The target is the non-canonical purine NTP pyrophosphatase of *Asticcacaulis benevestitus*, possibly a single domain of it: MLGRPVEAVAIDLTEIQALDTKSVSLFKAKEAYQRLQRTVIVDDTSLGLVALNGFPGALITWALKAGGNEILHRMLPPGAAPDALISTSIGYCDGERTEVVTGEVKGTVSQVSRGANGFGFDSIFIPEGESRTLAEMPDAEKDALSSRRLAIDALRVLLTT
The starting binder is a minibinder: MAEIDFSFLLGDDDGDLSDDDVEKQVKEQIKDKNFSPKTEKQVLSAVKEHVRFARELGLPPGAVLPVRVVPDKDGVTAFSFVLVFPPKD

Predicted starting complex, target first:
């Protein structure tokens, strides 16, 4: 895939508090490089509401812990459109450069959770062009449109140039 | 509910780690956690997604994949892993 073998490492990194995944992934990649002294890839995924200027963004786990998936729709102002953006950022650091690439998927948050597949916010997010939540889709269909796939594709381009 | 750290052995050189193999490893690691059927399904889904993308990123057969899963109000979330390249000579 990336043309070189990699290994996965379990390491507790500092996750800074920011709305955008780019800042979180940038900091995470720098810290991981400093601790491991090896070229690293890290990631972070967020969901932001357009009507709330991208909140909760990278803080999505806090929102889900506080109120479950349905809090995302309930946070919308009266009359606001339920437009949302999933963003995955991948940070790369080799000691000479630190780069961040991003994959984004537009969609909406549903009023109620639907579907039994997936995890996290999958049951509340309806991708653009779909009537189903991610949790109502088979894995192959989710993967084909996922923000993580888009971010990996962007990383592949970055690393070949 | 506490965080759960998984470690998965990805398949050998025969390349045969299937969704069934991942499912077997997950069920073994959570059998004593007393999860609801809904939560077990979400844990499995989270692990399967991380395995699929780790393989796409080039983890070789026989690699160990750590995955951390955190229960929340309506199910689980999962944390990403750090991938490292081989040391420079």
């Amino acid at each position: 895939m990336l043309g070189r073998p990699v290994e996965a490492v379990a390491i507790d990194l500092t996750e800074i508090q920011a709305l955008d995944t780019k800042s979180v992934s940038l900091f995470k990649a720098k810290e991981a490089y400093q601790r491991l002294q090896r070229t690293v890839i890290v990631d972070d995924t967020s969901l932001g509401l357009v009507a709330l200027n991208g909140f909760p963004g990278a803080l999505i786990t806090w929102a889900l812990k506080a109120g479950g998936n349905e809090i995302l729709h309930r946070m919308l102002p009266p009359g606001a459109a339920p437009d949302a953006l999933i963003s995955t950022s991948i940070g790369y650091c080799d000691g000479e450069r630190t780069e961040v690439v991003t994959g984004e998927v537009k969609g909406t948050v549903s009023q109620v959770s639907r579907g039994a597949n997936g995890f996290g916010f999958d049951s509340i997010f309806i991708p653009e062009g779909e009537s189903r939540t991610l949790a109502e889709m088979p894995d192959a269909e989710k993967d084909a449109l996922s923000s993580r796939r888009l971010a990996i594709d962007a990383l592949r381009v970055l690393l070949t140039t | 509910m506490a965080e759960i750290d998984f470690s998965f052995l990805l398949g050998d050189d025969d390349g045969d780690l299937s969704d069934d193999d991942v499912e077997k490893q997950v069920k073994e690691q959570i059998k004593d956690k007393n999860f609801s059927p809904k939560t077990e399904k979400q844990v499995l889904s989270a692990v399967k997604e991380h395995v699929r993308f780790a393989r796409e990123l080039g983890l070789p057969p026989g690699a160990v994949l750590p995955v951390r899963v955190v229960p929340d109000k309506d199910g689980v979330t999962a944390f990403s892993f750090v991938l490292v390249f081989p040391p420079k000579d």

Enzymes of this family clear faulty purine nucleotides before they can enter DNA or RNA. Everything below, structures and binding outcomes alike, is computed; nothing has been measured.

What does the site look like? One side is charged: target residues D139, K142, D143, R148, R149 and R156 lie along its helices, with greasy I152 and L155 among them. Nearby runs a strand, V40 to D43, with I90 close by. Around these sit the loop G118 to G120 and a polar corner at K65, G68 and N69. In the starting model, the binder's helix 2 (K41 to L57) covers the charged side and the G118 loop, while its strand 3 (V76 to L83) and the tail after it run along the target's strand and its N-terminal segment.

## A46S+R52S+L83F+V84T

How would you characterise the binding outcome of this mutant? On helix 2, A46 touches F119, and R52 forms salt bridges with D139 and D143. At the end of strand 3, L83 packs against V6 and A8, and V84 against E7, V9 and R38.

Prediction: impaired binding. S52 reaches nothing on the target, F83 loses V6, and T84 gains a hydrogen bond to the backbone of T39. The lost charge pairing at 52 is a likely cause, though four substitutions arrive together and none can be blamed alone. The starting design remains the best design so far.

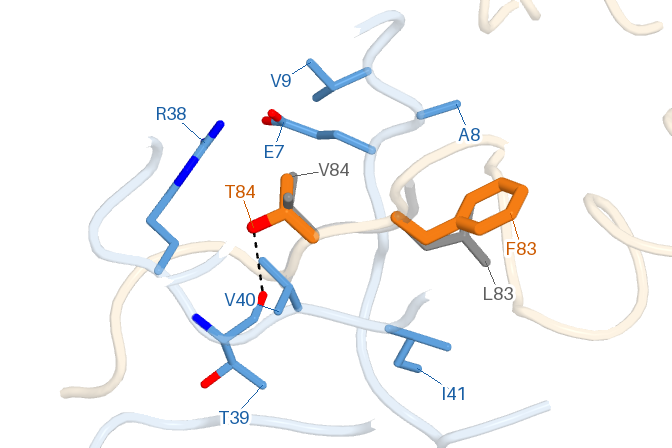
V84T and L83F near target residues E7, A8, V9, R38 and T39, with the old side chains gray, the new ones orange and the target's residues blue. Dashes in these pictures mark polar contacts in a single prediction; the text goes by what most predictions agree on, which may be fewer bonds.

## R52K+F53R+L57I+V82I

Is the interaction with the target likely to be reinforced here? R52 holds D139 and D143, F53 lies against D143, R148, R149 and I152, and L57 covers L2 and I152. On strand 3, V82 pairs with the backbone of V9 and packs on I11, V40 and V42.

Prediction: no, likely undermined. The binder settles differently, K52 makes only glancing contact with its two aspartates, and R53 now sits beside the target's R148. Two positive charges side by side probably repel, but the four substitutions cannot be separated. The best design so far is unchanged.

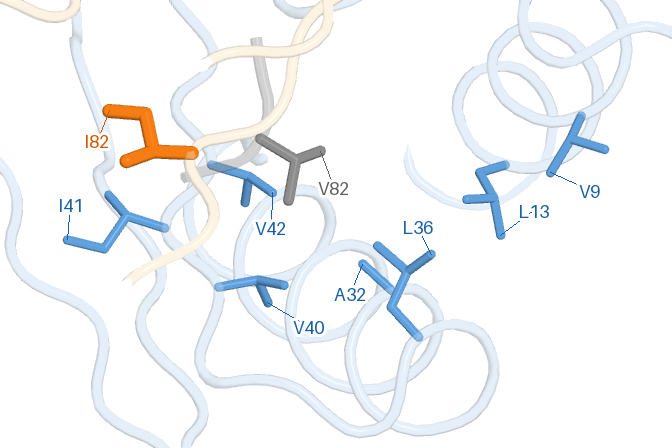
V82I near target residues V9, V40, I41 and V42.

## P86K

Would ordering this mutant give you a better binder than the one you have? P86 is in the tail after strand 3, where it packs on the target's P5.

Prediction: yes, a better binder. Yet K86 itself holds nothing steadily. Elsewhere, the binder's H50 picks up a hydrogen bond to R148, while F85 loses one to R38. These contacts don't clearly explain the gain. P86K is carried forward in the new best design so far.

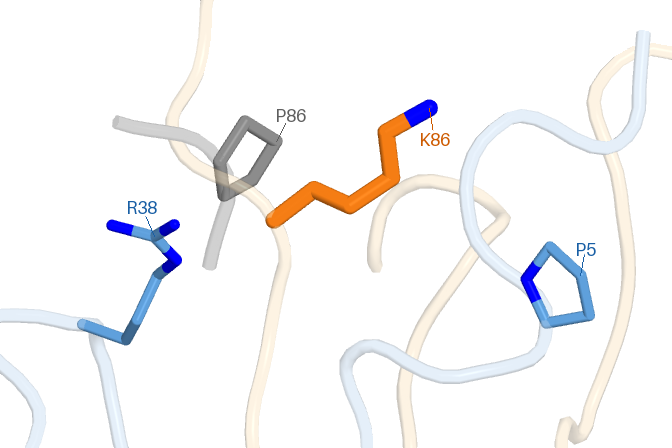
P86K near target residues P5 and R38.

## F53K

What happens to binding in this variant? F53, in the middle of helix 2, still lies against D143, R148, R149 and I152.

Prediction: it likely goes down, and by a lot. K53 finds a salt bridge with D43 and still touches R148 and I152, but its positive charge now sits close to that of R148. That repulsion may well outweigh the new salt bridge. The best design so far keeps F53.

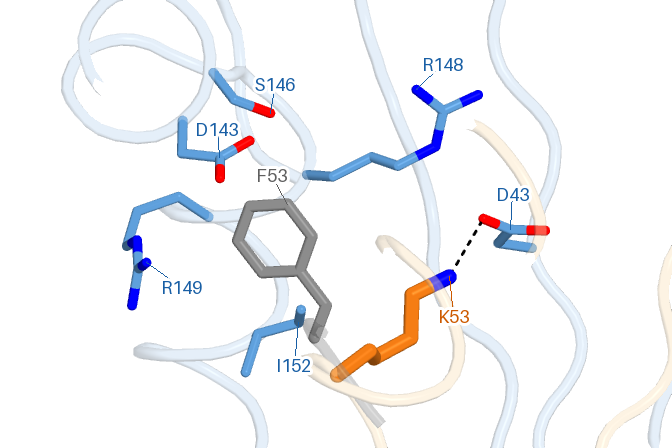
F53K near target residues D43, D143, R148, R149 and I152.

## K41R+F53D+L57Y+D72Y

Does this mutant bind the target less or more avidly than the best design so far? K41, early in helix 2, hydrogen-bonds to the backbone of A116. F53 has the neighbours just described, L57 packs on I152, L155 and R156, and D72, in the loop before strand 3, touches nothing steadily.

Prediction: more avidly. D53 forms salt bridges with R148 and R149. Y57 spreads over I41, I90, I152 and L155. Y72 packs along L64, K65, G68, N69 and G120, with hydrogen bonds to N69 and to the backbone of G120. R41 keeps its predecessor's bond. A negative charge facing two arginines is a plausible help, but the substitutions share the credit. All four are carried forward.

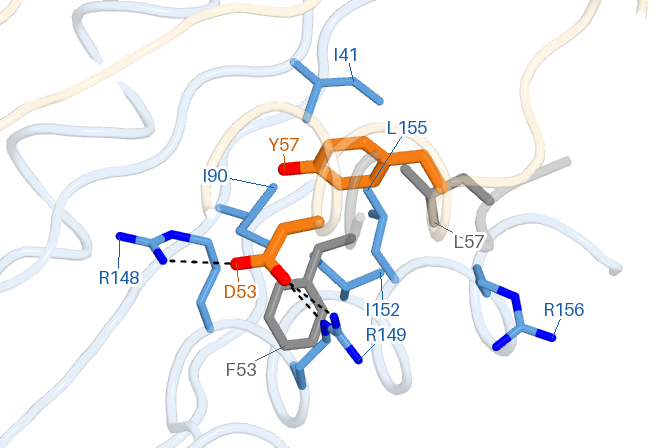
L57Y and F53D near target residues I41, I90, R148, R149, I152 and L155.

## V82I

Could you give a verdict on this one: a help, a hindrance, or neither? V82, on strand 3, now pairs backbone to backbone with the target's I41. The substitution was part of an earlier mutant; here it stands alone.

Prediction: a help. I82 keeps the same pairing and shows no new contact, so the contacts leave the gain unexplained. V82I joins the best design so far.

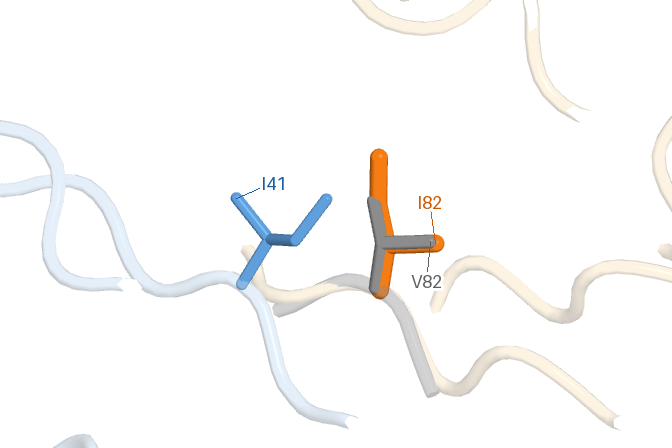
V82I near target residue I41.

## F81L

How would you characterise the binding outcome when this strand 3 phenylalanine becomes leucine? F81 packs on A10, L13 and V42, a greasy patch of the target.

Prediction: impaired binding. L81 still meets V42 and gains I11, but gives up A10 and L13. The smaller, non-aromatic side chain probably fills the patch less well. F81 stays in the best design so far.

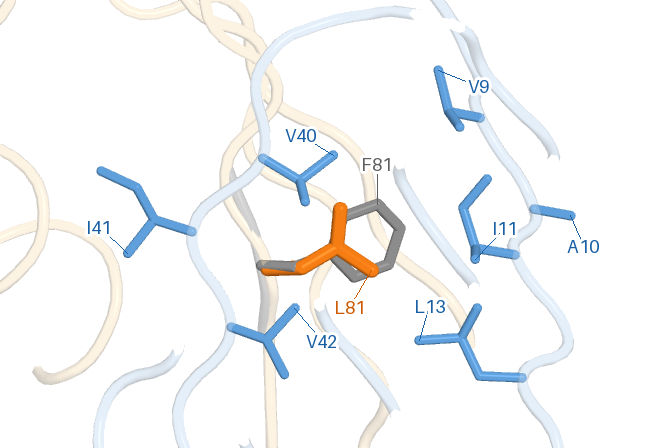
F81L near target residues A10, I11, L13 and V42.

## D53E+L59F+D74E+A78E

Is the interaction with the target likely to be reinforced by these four? D53 bridges R148 and R149. L59, just past helix 2, grazes I41. D74, in the loop before strand 3, holds N69 through its backbone, and A78, on strand 3, grazes F119.

Prediction: no, likely undermined, and severely. E53 keeps R148 but loses R149, F59 touches nothing steadily, and E74 still holds N69. E78 brings its negative charge close to the target's D43, a likely source of repulsion, though the substitutions cannot be told apart. None is carried forward.

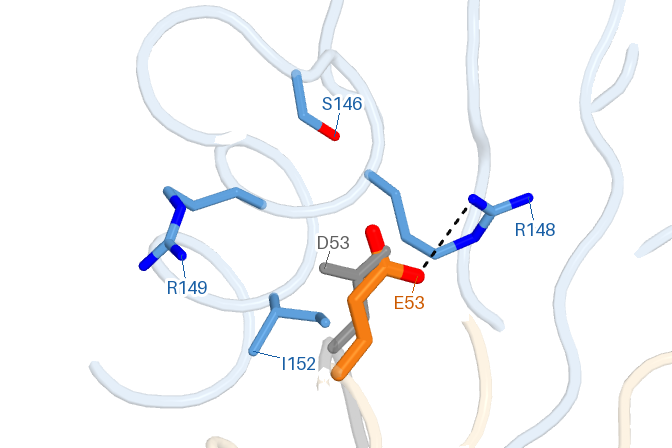
D53E near target residues R148, R149 and I152.

## E49A+H50Q+F81L+I82P

Would ordering this mutant give you a better binder? On helix 2, E49 packs on F119 and forms salt bridges with K142 and R148, while H50 only grazes the target. On strand 3, F81 fills its greasy patch and I82 pairs with I41.

Prediction: no, a much worse binder. A49 keeps F119 but has no charge for K142 or R148. Q50 holds nothing, L81 keeps only A10, and P82 shifts its pairing to V9 as the whole binder moves. F81L alone is already predicted to hurt, so it may account for part of the fall; the rest cannot be divided up. The best design so far stands.

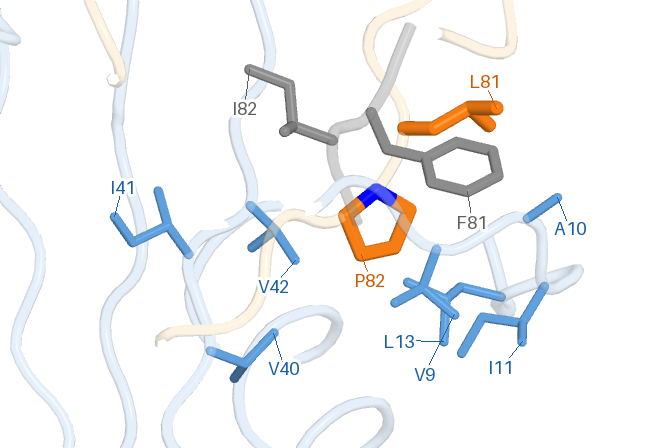
I82P and F81L near target residues V9, A10, I11, L13, I41 and V42, with the old binder laid onto the new pose.

## K88E

What happens to binding when the charge is reversed at K88, near the end of the tail? The lysine makes no steady contact with the target.

Prediction: it likely stays put. E88 makes no steady contact either, so the reversed charge probably has nothing close enough to act on. The best design so far keeps K88.

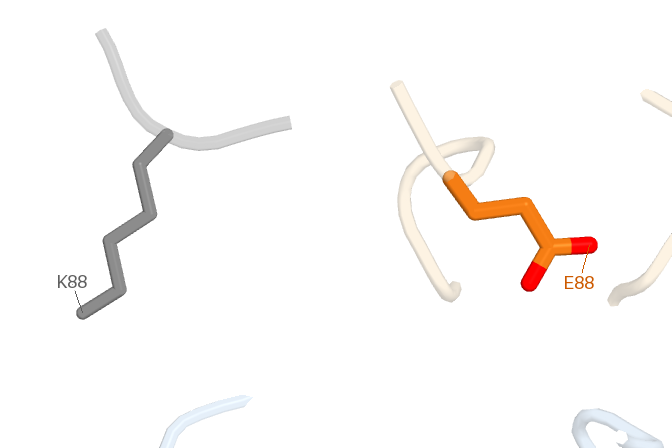
K88E, with the old binder laid onto the new pose and no target residue close enough to be drawn.

## D53Q

Does this variant bind the target less or more avidly than the best design so far? Here position 53 is tested alone: D53 has its salt bridges with R148 and R149, and D143 close by.

Prediction: far less avidly. Q53 still packs on R148 and I152, but it carries no charge, so both salt bridges go. The neighbouring R52 also loses its hold on D139. The missing negative charge is the likeliest reason. D53 stays.

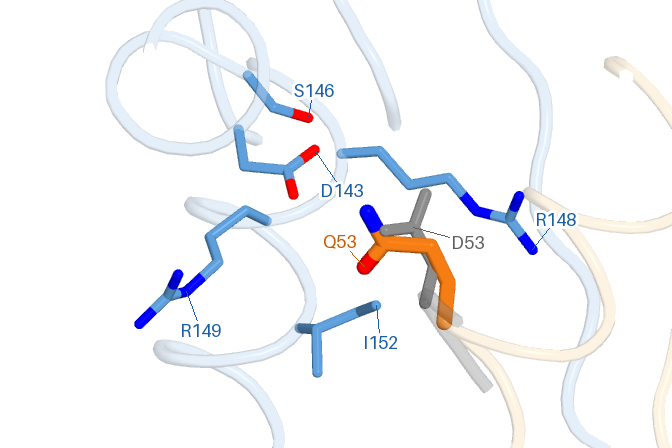
D53Q near target residues D143, R148, R149 and I152.

## P60A

A help, a hindrance, or neither? P60 sits in the loop after helix 2 and makes no steady contact with the target.

Prediction: a hindrance. A60 touches nothing either, yet the binder shifts: D53 loses R149, Y57 loses L155 and V76 loses F119, despite a few gains nearby. Proline is stiffer than alanine, so the loop may hold helix 2 less firmly without it. P60 is kept.

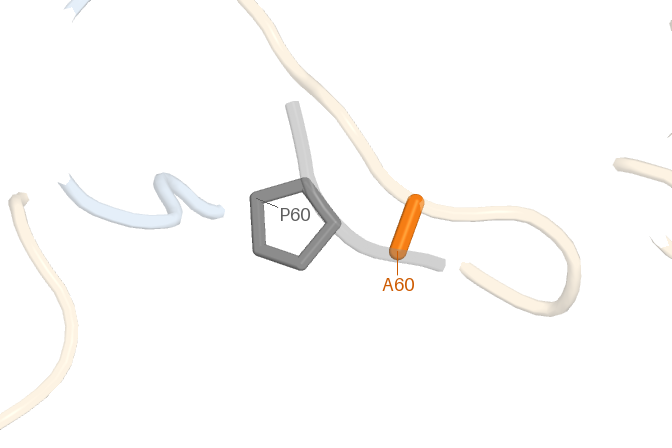
P60A, with the old binder laid onto the new pose and no target residue close enough to be drawn.

## Y57Q

How would you characterise the binding outcome of this substitution near the end of helix 2? Y57 packs on I41, I90, I152 and L155.

Prediction: impaired binding. Q57 keeps only I152. R52 also loses D139, although H50 gains R148. A smaller, polar side chain is probably a poor match for such a greasy surface. Y57 stays in the best design so far.

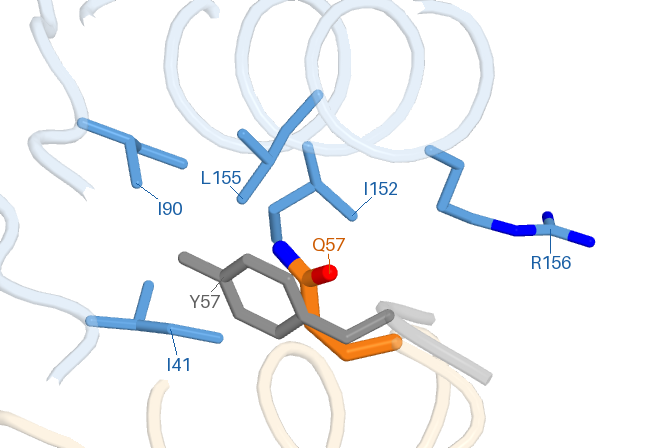
Y57Q near target residues I41, I90, I152 and L155.

## F79Y

Is the interaction with the target likely to be reinforced by adding a hydroxyl here? F79, on strand 3, only grazes D43.

Prediction: no, likely left as is. Y79 finds no steady partner, and nearby T77 loses a hydrogen bond to T61. The position probably lies too far from the target for the change to matter much. F79 is retained.

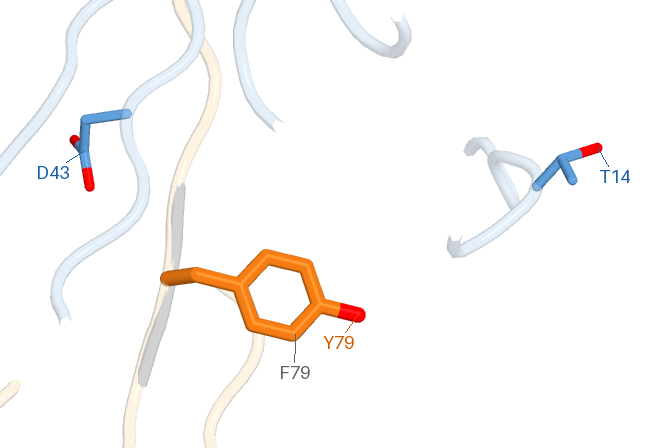
F79Y near target residues T14 and D43.

## V76M

Would ordering this one give you a better binder? V76, at the start of strand 3, packs on F119 and pairs backbone to backbone with G120.

Prediction: no, a far worse binder. M76 merely grazes L64, N69 and G120. The pairing with G120 is gone, and Y72 and Q42 lose their own bonds to that glycine's backbone. The longer, more flexible side chain probably fits this tight spot badly. V76 stays.

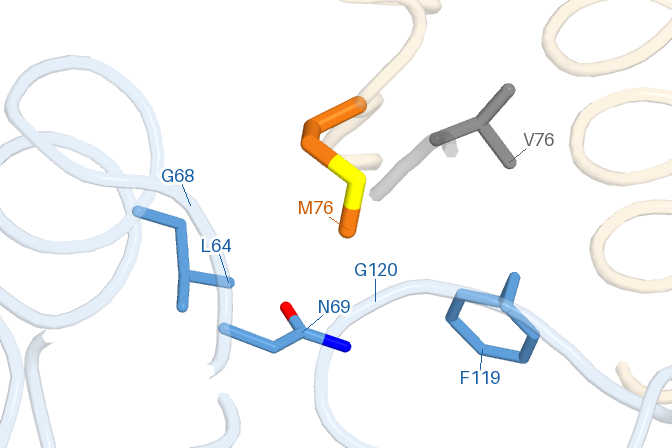
V76M near target residues L64, G68, N69, F119 and G120.

## The design that remains

The overall best carries P86K, K41R, F53D, L57Y, D72Y and V82I, and is predicted to bind far better than the start: MAEIDFSFLLGDDDGDLSDDDVEKQVKEQIKDKNFSPKTERQVLSAVKEHVRDAREYGLPPGAVLPVRVVPYKDGVTAFSFILVFKPKD

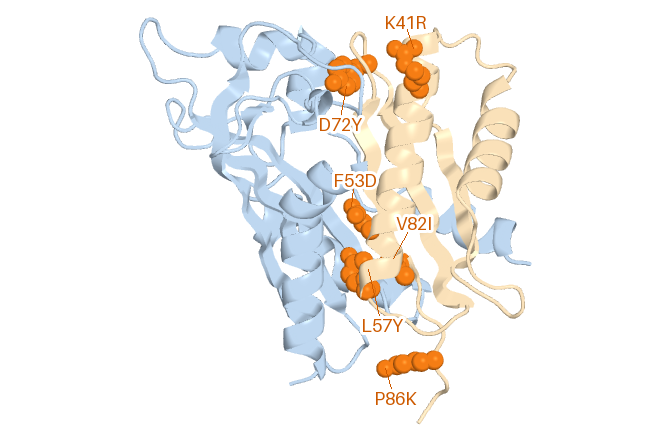
The whole final complex, target pale blue and binder pale orange, with the side chains that differ from the start as orange spheres.

## What does this target want from a binder?

The predictions favor a helix whose charges answer the target's own. Position 53 faces R148 and R149 and wants a short, negative side chain: aspartate does well, while neutral glutamine and positive lysine both fall far behind. Glutamate also fares badly, but only in company. Arginine at 52, facing D139 and D143, and glutamate at 49, facing K142 and R148, look worth keeping, though both were replaced only alongside other residues.

Between the charges, the target wants grease. Position 57 favors a broad aromatic over I41, I90, I152 and L155, and glutamine there is predicted to weaken binding. Position 81 favors phenylalanine over leucine against A10, L13 and V42. Position 82 favors isoleucine over valine, for reasons the contacts don't show. Position 76 wants compact valine beside F119 and G120, not methionine. Tyrosine at 72 suits the polar corner around N69, but its share of the gain is untested.

What should you avoid? Positive charge at 53, beside R148; probably negative charge at 78, near D43; and loosening the turn at P60, which matters without touching the target. Changes at 79 and 88 appear to make little difference, but P86K is a reminder that a position with no steady contact can still shift the prediction.